A phenylalanine on one of the target's strands lies against the binder's last helix, at a site that also takes in helical leucines and a partly charged loop. The target is the uncharacterized protein in the nifH2 5' region of Methanosarcina barkeri, and the binder is a 64-residue minibinder with three helices. All structures and binding outcomes here are computed predictions, and none comes from an experiment.

Target sequence: MIPEASYDVVVVGAGPAGSTAAMYAAKNGASVLLLDKKREIGSPIQCAGFLPDASEVQALLREAMLPDTLKNYPDSCVLQRIDNQRIFTPNCNIKEFAVRGAVLDRCRYDQFLAEQAARAGAELMIKTRVTKIEGTTVETSGVFGKYRIKAKAIIGADGPNSLVAKSKGLALTSGSRETRLLSNTR

Starting binder: SERERAFEEFLPLLADLRKEAARNGIELTEKDYDDLRRMFSQASKDGGIPFYFILSQFVSFFRA

The predicted pose of the binder on its target:
């Protein structure tokens, strides 16, 4: 007998979008399962990314509700802090301007986001791949066995190869309040 | 015009912003998009570079 569990929300993919969606859903009192097929969240990503300070983004997006994780992340995620940028144009001119931000270790940042989701109450299941989606049921397979998971909502946040996005007529957009829910298509 | 051509280069970035904001649970209003369009259309050539850089880096940060 395949083990069966039930959650309000199942999030497929523990990258930044998926972990953020899981965190907010859990903070709103939903039971959340966050799935990732990788052995470690953020692996094998070994890249840095520049994140402008939330204040710089907010000045441009005045009414936006920016997630707290864009404002507050551990110093251990920071590779370098930036307060000025220098860009070389194709004709070898230099443009310099003030922009505050940080170059972050994306591996550590992704792990931080998943930790925030777990602290908010989401359950994390790594090494687990979604193999099938039928209506409100998600079937998974991994090193630890196969599971059947009933969900009121399924959020696909596992990138360009997303099985959720490839599901016939049941496709969801990732990580947004506008994500159509498979359980709501009835 | 030169402003129209600069604006056309900005439009793909706005589309990417809408997509990534939706993916990451960042609520943007149509006023936010209208404000961005206005700021870019009114910016001098050099004055628009920081706007473009901030937005492009913000969008790029969330891509795998």
């Amino acid at each position: 007998m395949i083990p069966e569990a039930s959650y309000d929300v199942v999030v497929v993919g523990a990258g930044p979008a998926g972990s953020t969606a899981a965190m907010y859903a859990a903070k709103n009192g939903a039971s959340v399962l966050l799935l990732d097929k990788k052995r470690e969240i953020g692996s094998p990503i070994q890249c840095a990314g520049f994140l402008p300070d939330a204040s710089e983004v907010q000045a441009l997006l005045r009414e936006a509700m920016l997630p707290d994780t864009l404002k507050n992340y551990p110093d251990s995620c920071v590779l370098q802090r930036i307060d000025n940028q220098r860009i070389f144009t194709p004709n070898c001119n230099i443009k310099e301007f003030a922009v505050r931000g940080a170059v972050l270790d994306r591996c550590r940042y992704d792990q931080f986001l998943a930790e925030q989701a777990a602290r908010a109450g989401a359950e994390l299941m790594i090494k687990t791949r979604v193999t099938k989606i039928e209506g409100t049921t998600v079937e998974t397979s991994g090193v630890f066995g196969k599971y059947r998971i009933k969900a009121k909502a399924i959020i696909g946040a596992d990138g360009p190869n997303s099985l959720v996005a490839k599901s016939k007529g049941l496709a969801l957009t990732s990580g947004s309040r506008e994500t159509r829910l498979l359980s709501n298509t009835r | 015009s030169e402003r129209e051509r600069a604006f056309e280069e900005f439009l793909p970035l706005l589309a990417d912003l809408r997509k990534e904001a939706a993916r990451n649970g960042i609520e943007l209003t149509e006023k936010d998009y209208d404000d961005l369009r206005r700021m870019f259309s009114q910016a001098s050539k050099d004055g628009g570079i920081p706007f473009y850089f901030i937005l492009s880096q913000f969008v790029s940060f969330f891509r795998a």

At the start, binder helix 3 runs from target Lys95 and Phe97 across to target Leu70 and Arg106. Helix 2 and the loop before it cover target Leu60 to Pro67. Each design is made from the baseline, meaning the best design so far, and compared with it. Replacements are always in the binder.

Predicted binding after E27Q and I49E is about unchanged. In the binder's loop, Gln27 makes a backbone hydrogen bond with target Met65, which Glu27 only grazes. On helix 3, position 49 leaves target Phe97 for contact with Ile87 and a salt bridge to Lys95. The new polar contacts may only offset the lost packing, and neither replacement is kept.

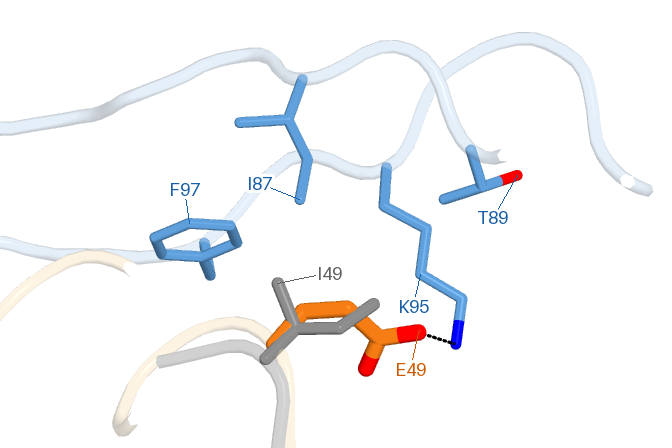
I49E beside target Ile87, Lys95 and Phe97, with the old side chain gray, the new one orange and the target's residues blue. In every panel, a dashed line is a polar contact in that particular model; the discussion ignores those that don't recur across predictions.

Given I26V and P50R, the binder will likely bind the target better. Loop residue Val26 rests against target Pro67, as the isoleucine does. On helix 3, Arg50 keeps the proline's contact with target Phe97, reaches Val99, and adds a salt bridge to Glu56 and a hydrogen bond to the Ala98 backbone. These bonds, and the removal of a proline from a helix, plausibly explain the gain, though neither replacement is tested alone. Both enter the baseline.

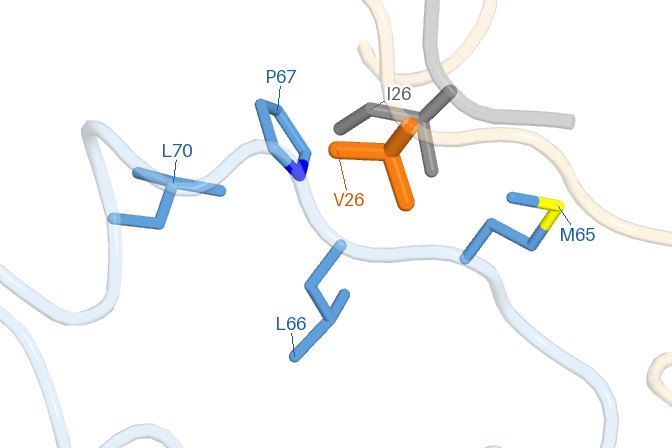
I26V with target Met65, Leu66, Pro67 and Leu70.

The predicted affinity conferred by F53L slightly exceeds the baseline's. On binder helix 3, Phe53 lies against target Gln85, Ile87, Phe97 and Val99, while Leu53 keeps only Ile87 and Phe97. Binder Gln57 now hydrogen-bonds to target Gln85, so the smaller side chain may let its neighbours settle more comfortably. F53L is carried forward.

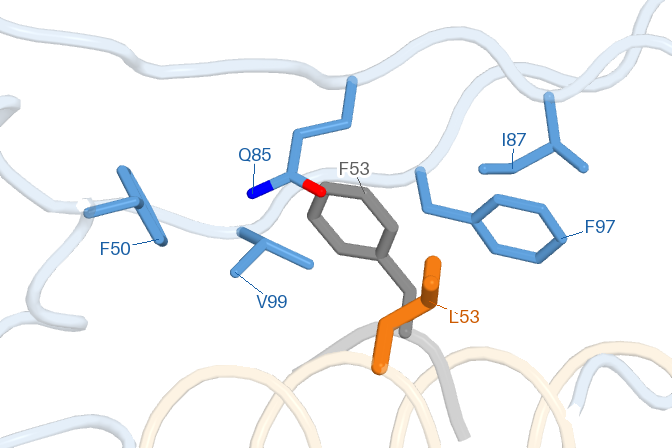
F53L among target Phe50, Gln85, Ile87, Phe97 and Val99.

Computed affinity after F51I and F62L stays about the same. Both helix 3 positions keep their partners, target Leu60 for position 51 and target Leu70 for position 62. Aliphatic side chains seem to cover these leucines about as well as aromatic rings do. The baseline stays as it is.

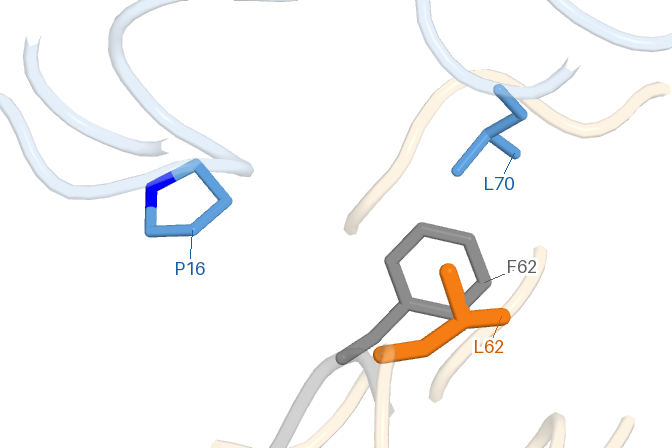
F62L with target Pro16 and Leu70.

The modelled grip of the design with R23V, L28Y and L36Y is far looser than the baseline's. Beforehand, Arg23 on binder helix 1 forms a salt bridge with target Glu178, loop residue Leu28 touches target Leu61 and Ala64, and Leu36 on helix 2 meets target Leu60 and Leu61. Afterwards the binder cannot be placed reliably, so there are no new contacts to read. The lost charge or crowding by the tyrosines could be responsible, and this design cannot separate them. All three replacements are dropped.

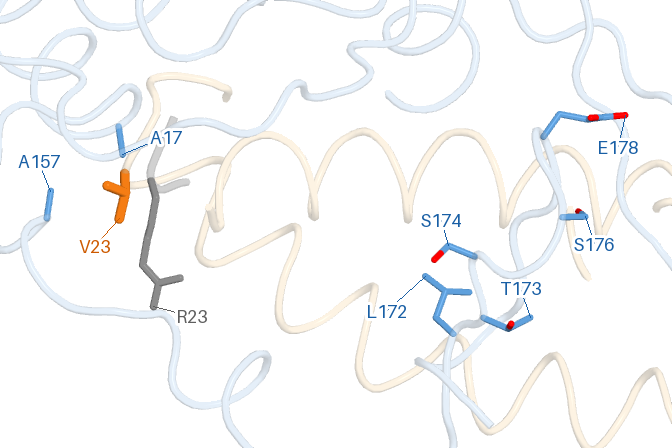
R23V with target Ala17, Thr173, Ser176 and Glu178 among the residues shown.

Set against the baseline, the design with E9K, K19I and F51I comes out slightly ahead in predicted affinity. On binder helix 1, position 9 has no lasting contact with the target before or after, and Ile19 gives up the lysine's contact with target Ser176. On helix 3, Ile51 sits against target Leu60 just as the phenylalanine does. The contacts do not explain the gain, and all three replacements join the baseline together.

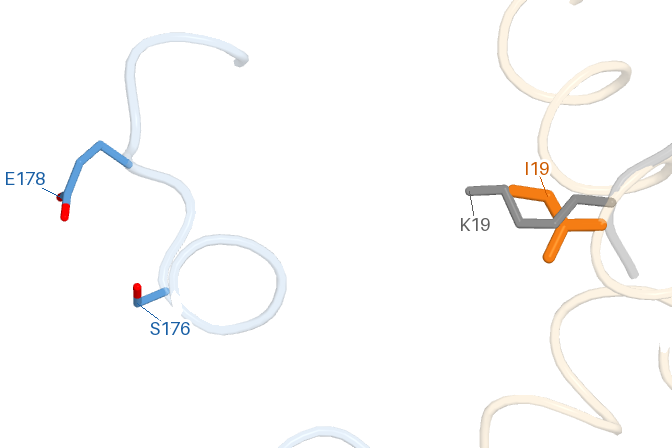
K19I with target Ser176 and Glu178.

Binding after L53M is predicted to be essentially unchanged. Binder Met53 keeps the leucine's contacts with target Ile87 and Phe97 and extends to Gln85. The original phenylalanine also reaches Gln85, which suggests that touching it from this position adds little. Leu53 stays.

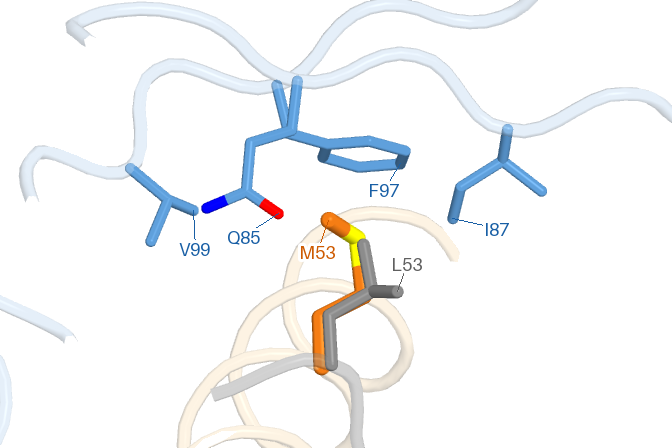
L53M among target Gln85, Ile87, Phe97 and Val99.

With L28I and I49E, the binder is expected to bind much as before. Loop position 28 touches target Leu61 with either side chain. Binder Glu49 forms a salt bridge to target Lys95, this time while staying against Phe97, but the bridge from binder Lys31 to target Glu63 is lost. Exposed salt bridges often yield little because water competes for both charges, which may be why neither design with Glu49 gains. The baseline is retained.

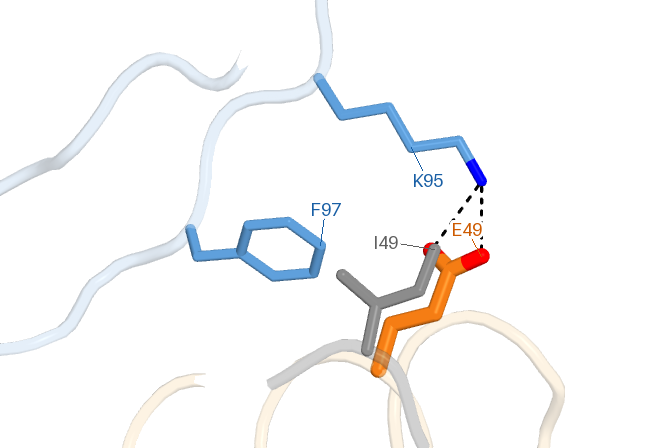
I49E with target Lys95 and Phe97.

The computed affinity conferred by F61I trails the baseline's by a wide margin. Near the end of binder helix 3, Phe61 nestles among target Gly49, Phe50, Leu51, Leu104, Arg106 and Tyr109, and its backbone hydrogen-bonds to Arg106. Ile61 touches only target Leu51. A short, branched side chain apparently cannot fill a pocket that suits a long, flat ring. Phe61 is kept.

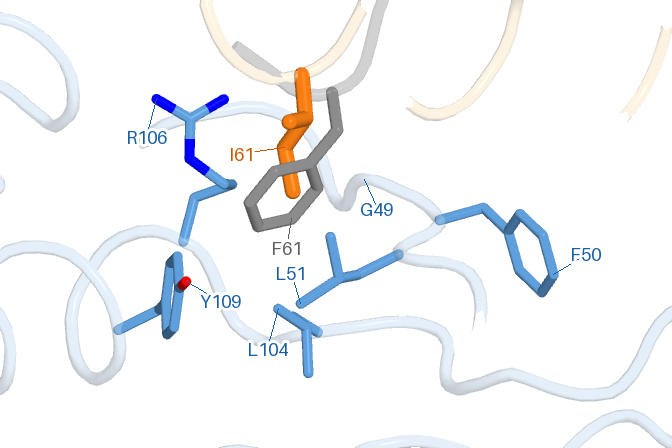
F61I among target Gly49, Phe50, Leu51, Leu104, Arg106 and Tyr109.

Modelled affinity after L28I and F62L is about level with the baseline's. Binder Ile28 still meets target Leu61, and binder Leu62 still meets target Leu70. Both replacements preserve hydrophobic contact, which may matter more here than exact shape. Neither is adopted.

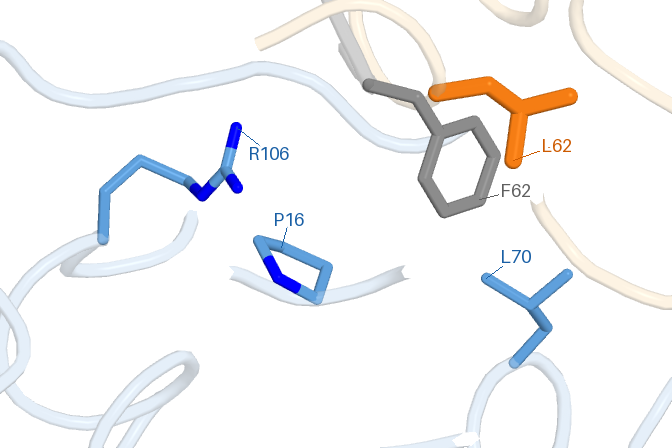
F62L with target Pro16, Leu70 and Arg106.

The R23V design's predicted grip on the target is far looser than before. In the baseline, Arg23 on binder helix 1 lies against target Ala17, and with valine no dependable bound arrangement emerges. This replacement alone could therefore account for the earlier loss alongside the tyrosines, whose own effect remains unknown. The arginine's partners vary between models, so no particular contact explains so large a drop, although valine's short reach or poor fit to a helix may contribute. Arg23 stays.

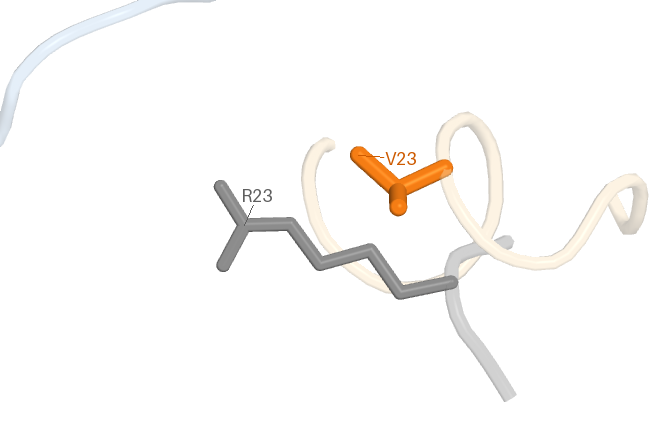
R23V, with the previous binder superimposed on the new pose.

The A64Q design comes out roughly even with the baseline in computed affinity. At the binder's C-terminus, Ala64 only brushes target Arg106. Gln64 rests against that arginine and hydrogen-bonds to the backbone of target Ala48, while its own backbone bonds to target Arg177. A chain end is often mobile, and the cost of ordering it may cancel what these bonds offer. The replacement is not kept.

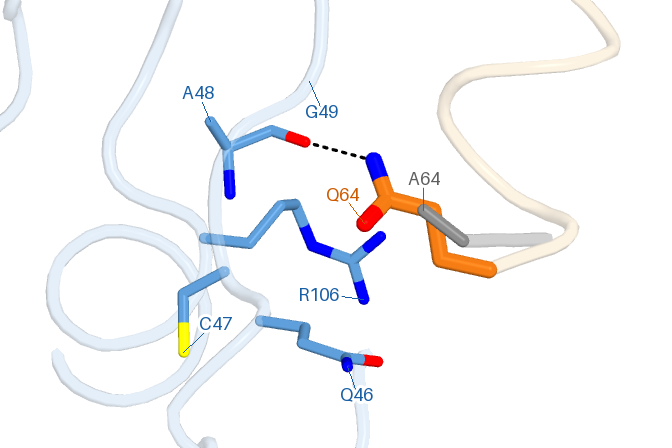
A64Q with target Gln46, Cys47, Ala48, Gly49 and Arg106.

Predicted binding after Q57A shows little change. On binder helix 3, Ala57 keeps the glutamine's contacts with target Phe50 and Pro52 but loses the hydrogen bond to Gln85. That bond thus seems dispensable, and is a doubtful explanation for the earlier gain from F53L. The baseline keeps Gln57.

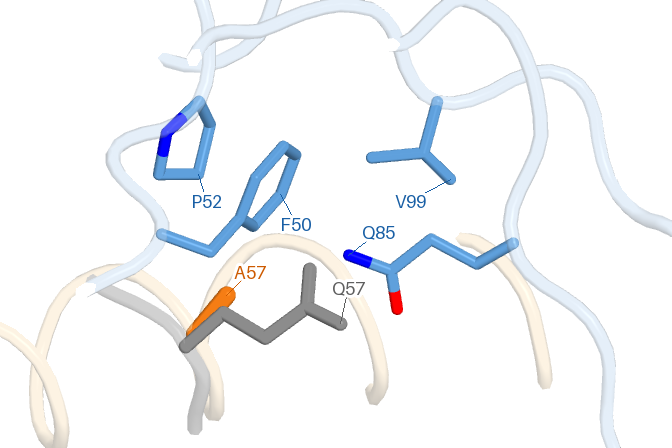
Q57A among target Phe50, Pro52, Gln85 and Val99.

Given M39E and I49V, the binder is predicted to bind about as well as the baseline. On helix 2, Met39 lies against target Leu60 and Arg62, whereas Glu39 trades that packing for a salt bridge to Arg62. Binder Val49 keeps the isoleucine's contact with target Phe97. Charge pairing may roughly compensate for the smaller hydrophobic surface, and neither replacement is carried forward.

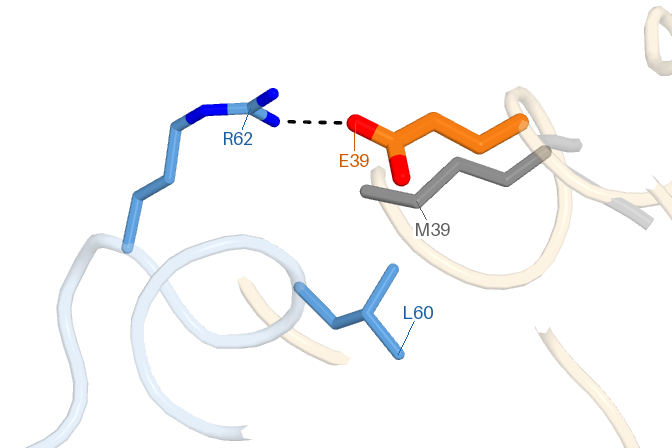
M39E with target Leu60 and Arg62.

The modelled affinity conferred by F62L alone about equals the baseline's. Leucine takes over the phenylalanine's contact with target Leu70, in agreement with both paired designs that include it. Binder position 62 appears not to need a ring, unlike its neighbour at 61. The baseline is unchanged.

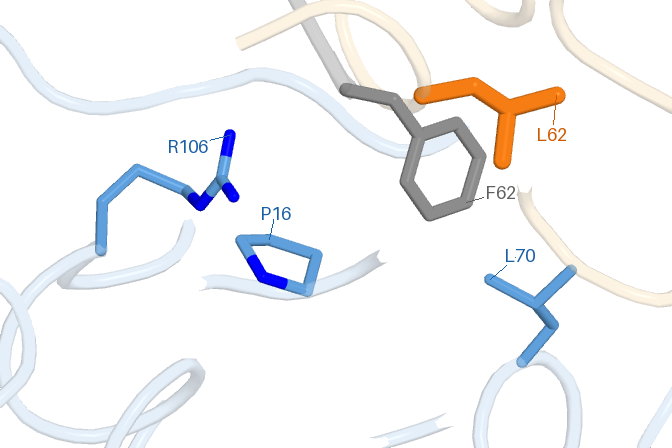
F62L beside target Pro16, Leu70 and Arg106.

The best design overall is the baseline that carries E9K, K19I, I26V, P50R, F51I and F53L, and it is predicted to bind far better than the start.

Final binder: SERERAFEKFLPLLADLRIEAARNGVELTEKDYDDLRRMFSQASKDGGIRIYLILSQFVSFFRA

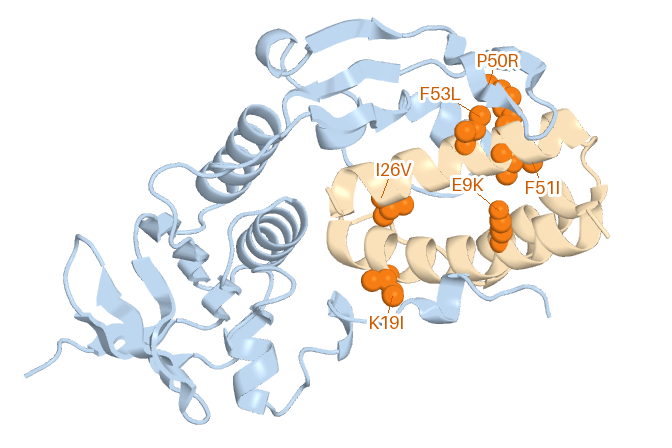
The whole final complex, with the target pale blue, the binder pale orange and the side chains that differ from the start as orange spheres.

The predictions favor a binder that presents a largely hydrophobic face along helix 3. Its clearest requirement is Phe61, whose ring fills the pocket lined by target Leu51, Leu104, Arg106 and Tyr109. Binder Ile54 and Phe58 also pack broadly around target Pro52 and Val57, though neither is varied. Medium-sized aliphatic side chains suffice at binder positions 51, 53 and 62, facing target Leu60, the Ile87 and Phe97 patch, and Leu70 respectively. Arginine at binder position 50, paired with target Glu56, is favored in combination with valine at 26, and helix 1 should keep Arg23.

The replacements to avoid are F61I and R23V, and tyrosines at binder positions 28 and 36 have no support. Designs that add salt bridges or hydrogen bonds from binder positions 27, 39, 49 or 64 are tolerated but bring no predicted gain in affinity.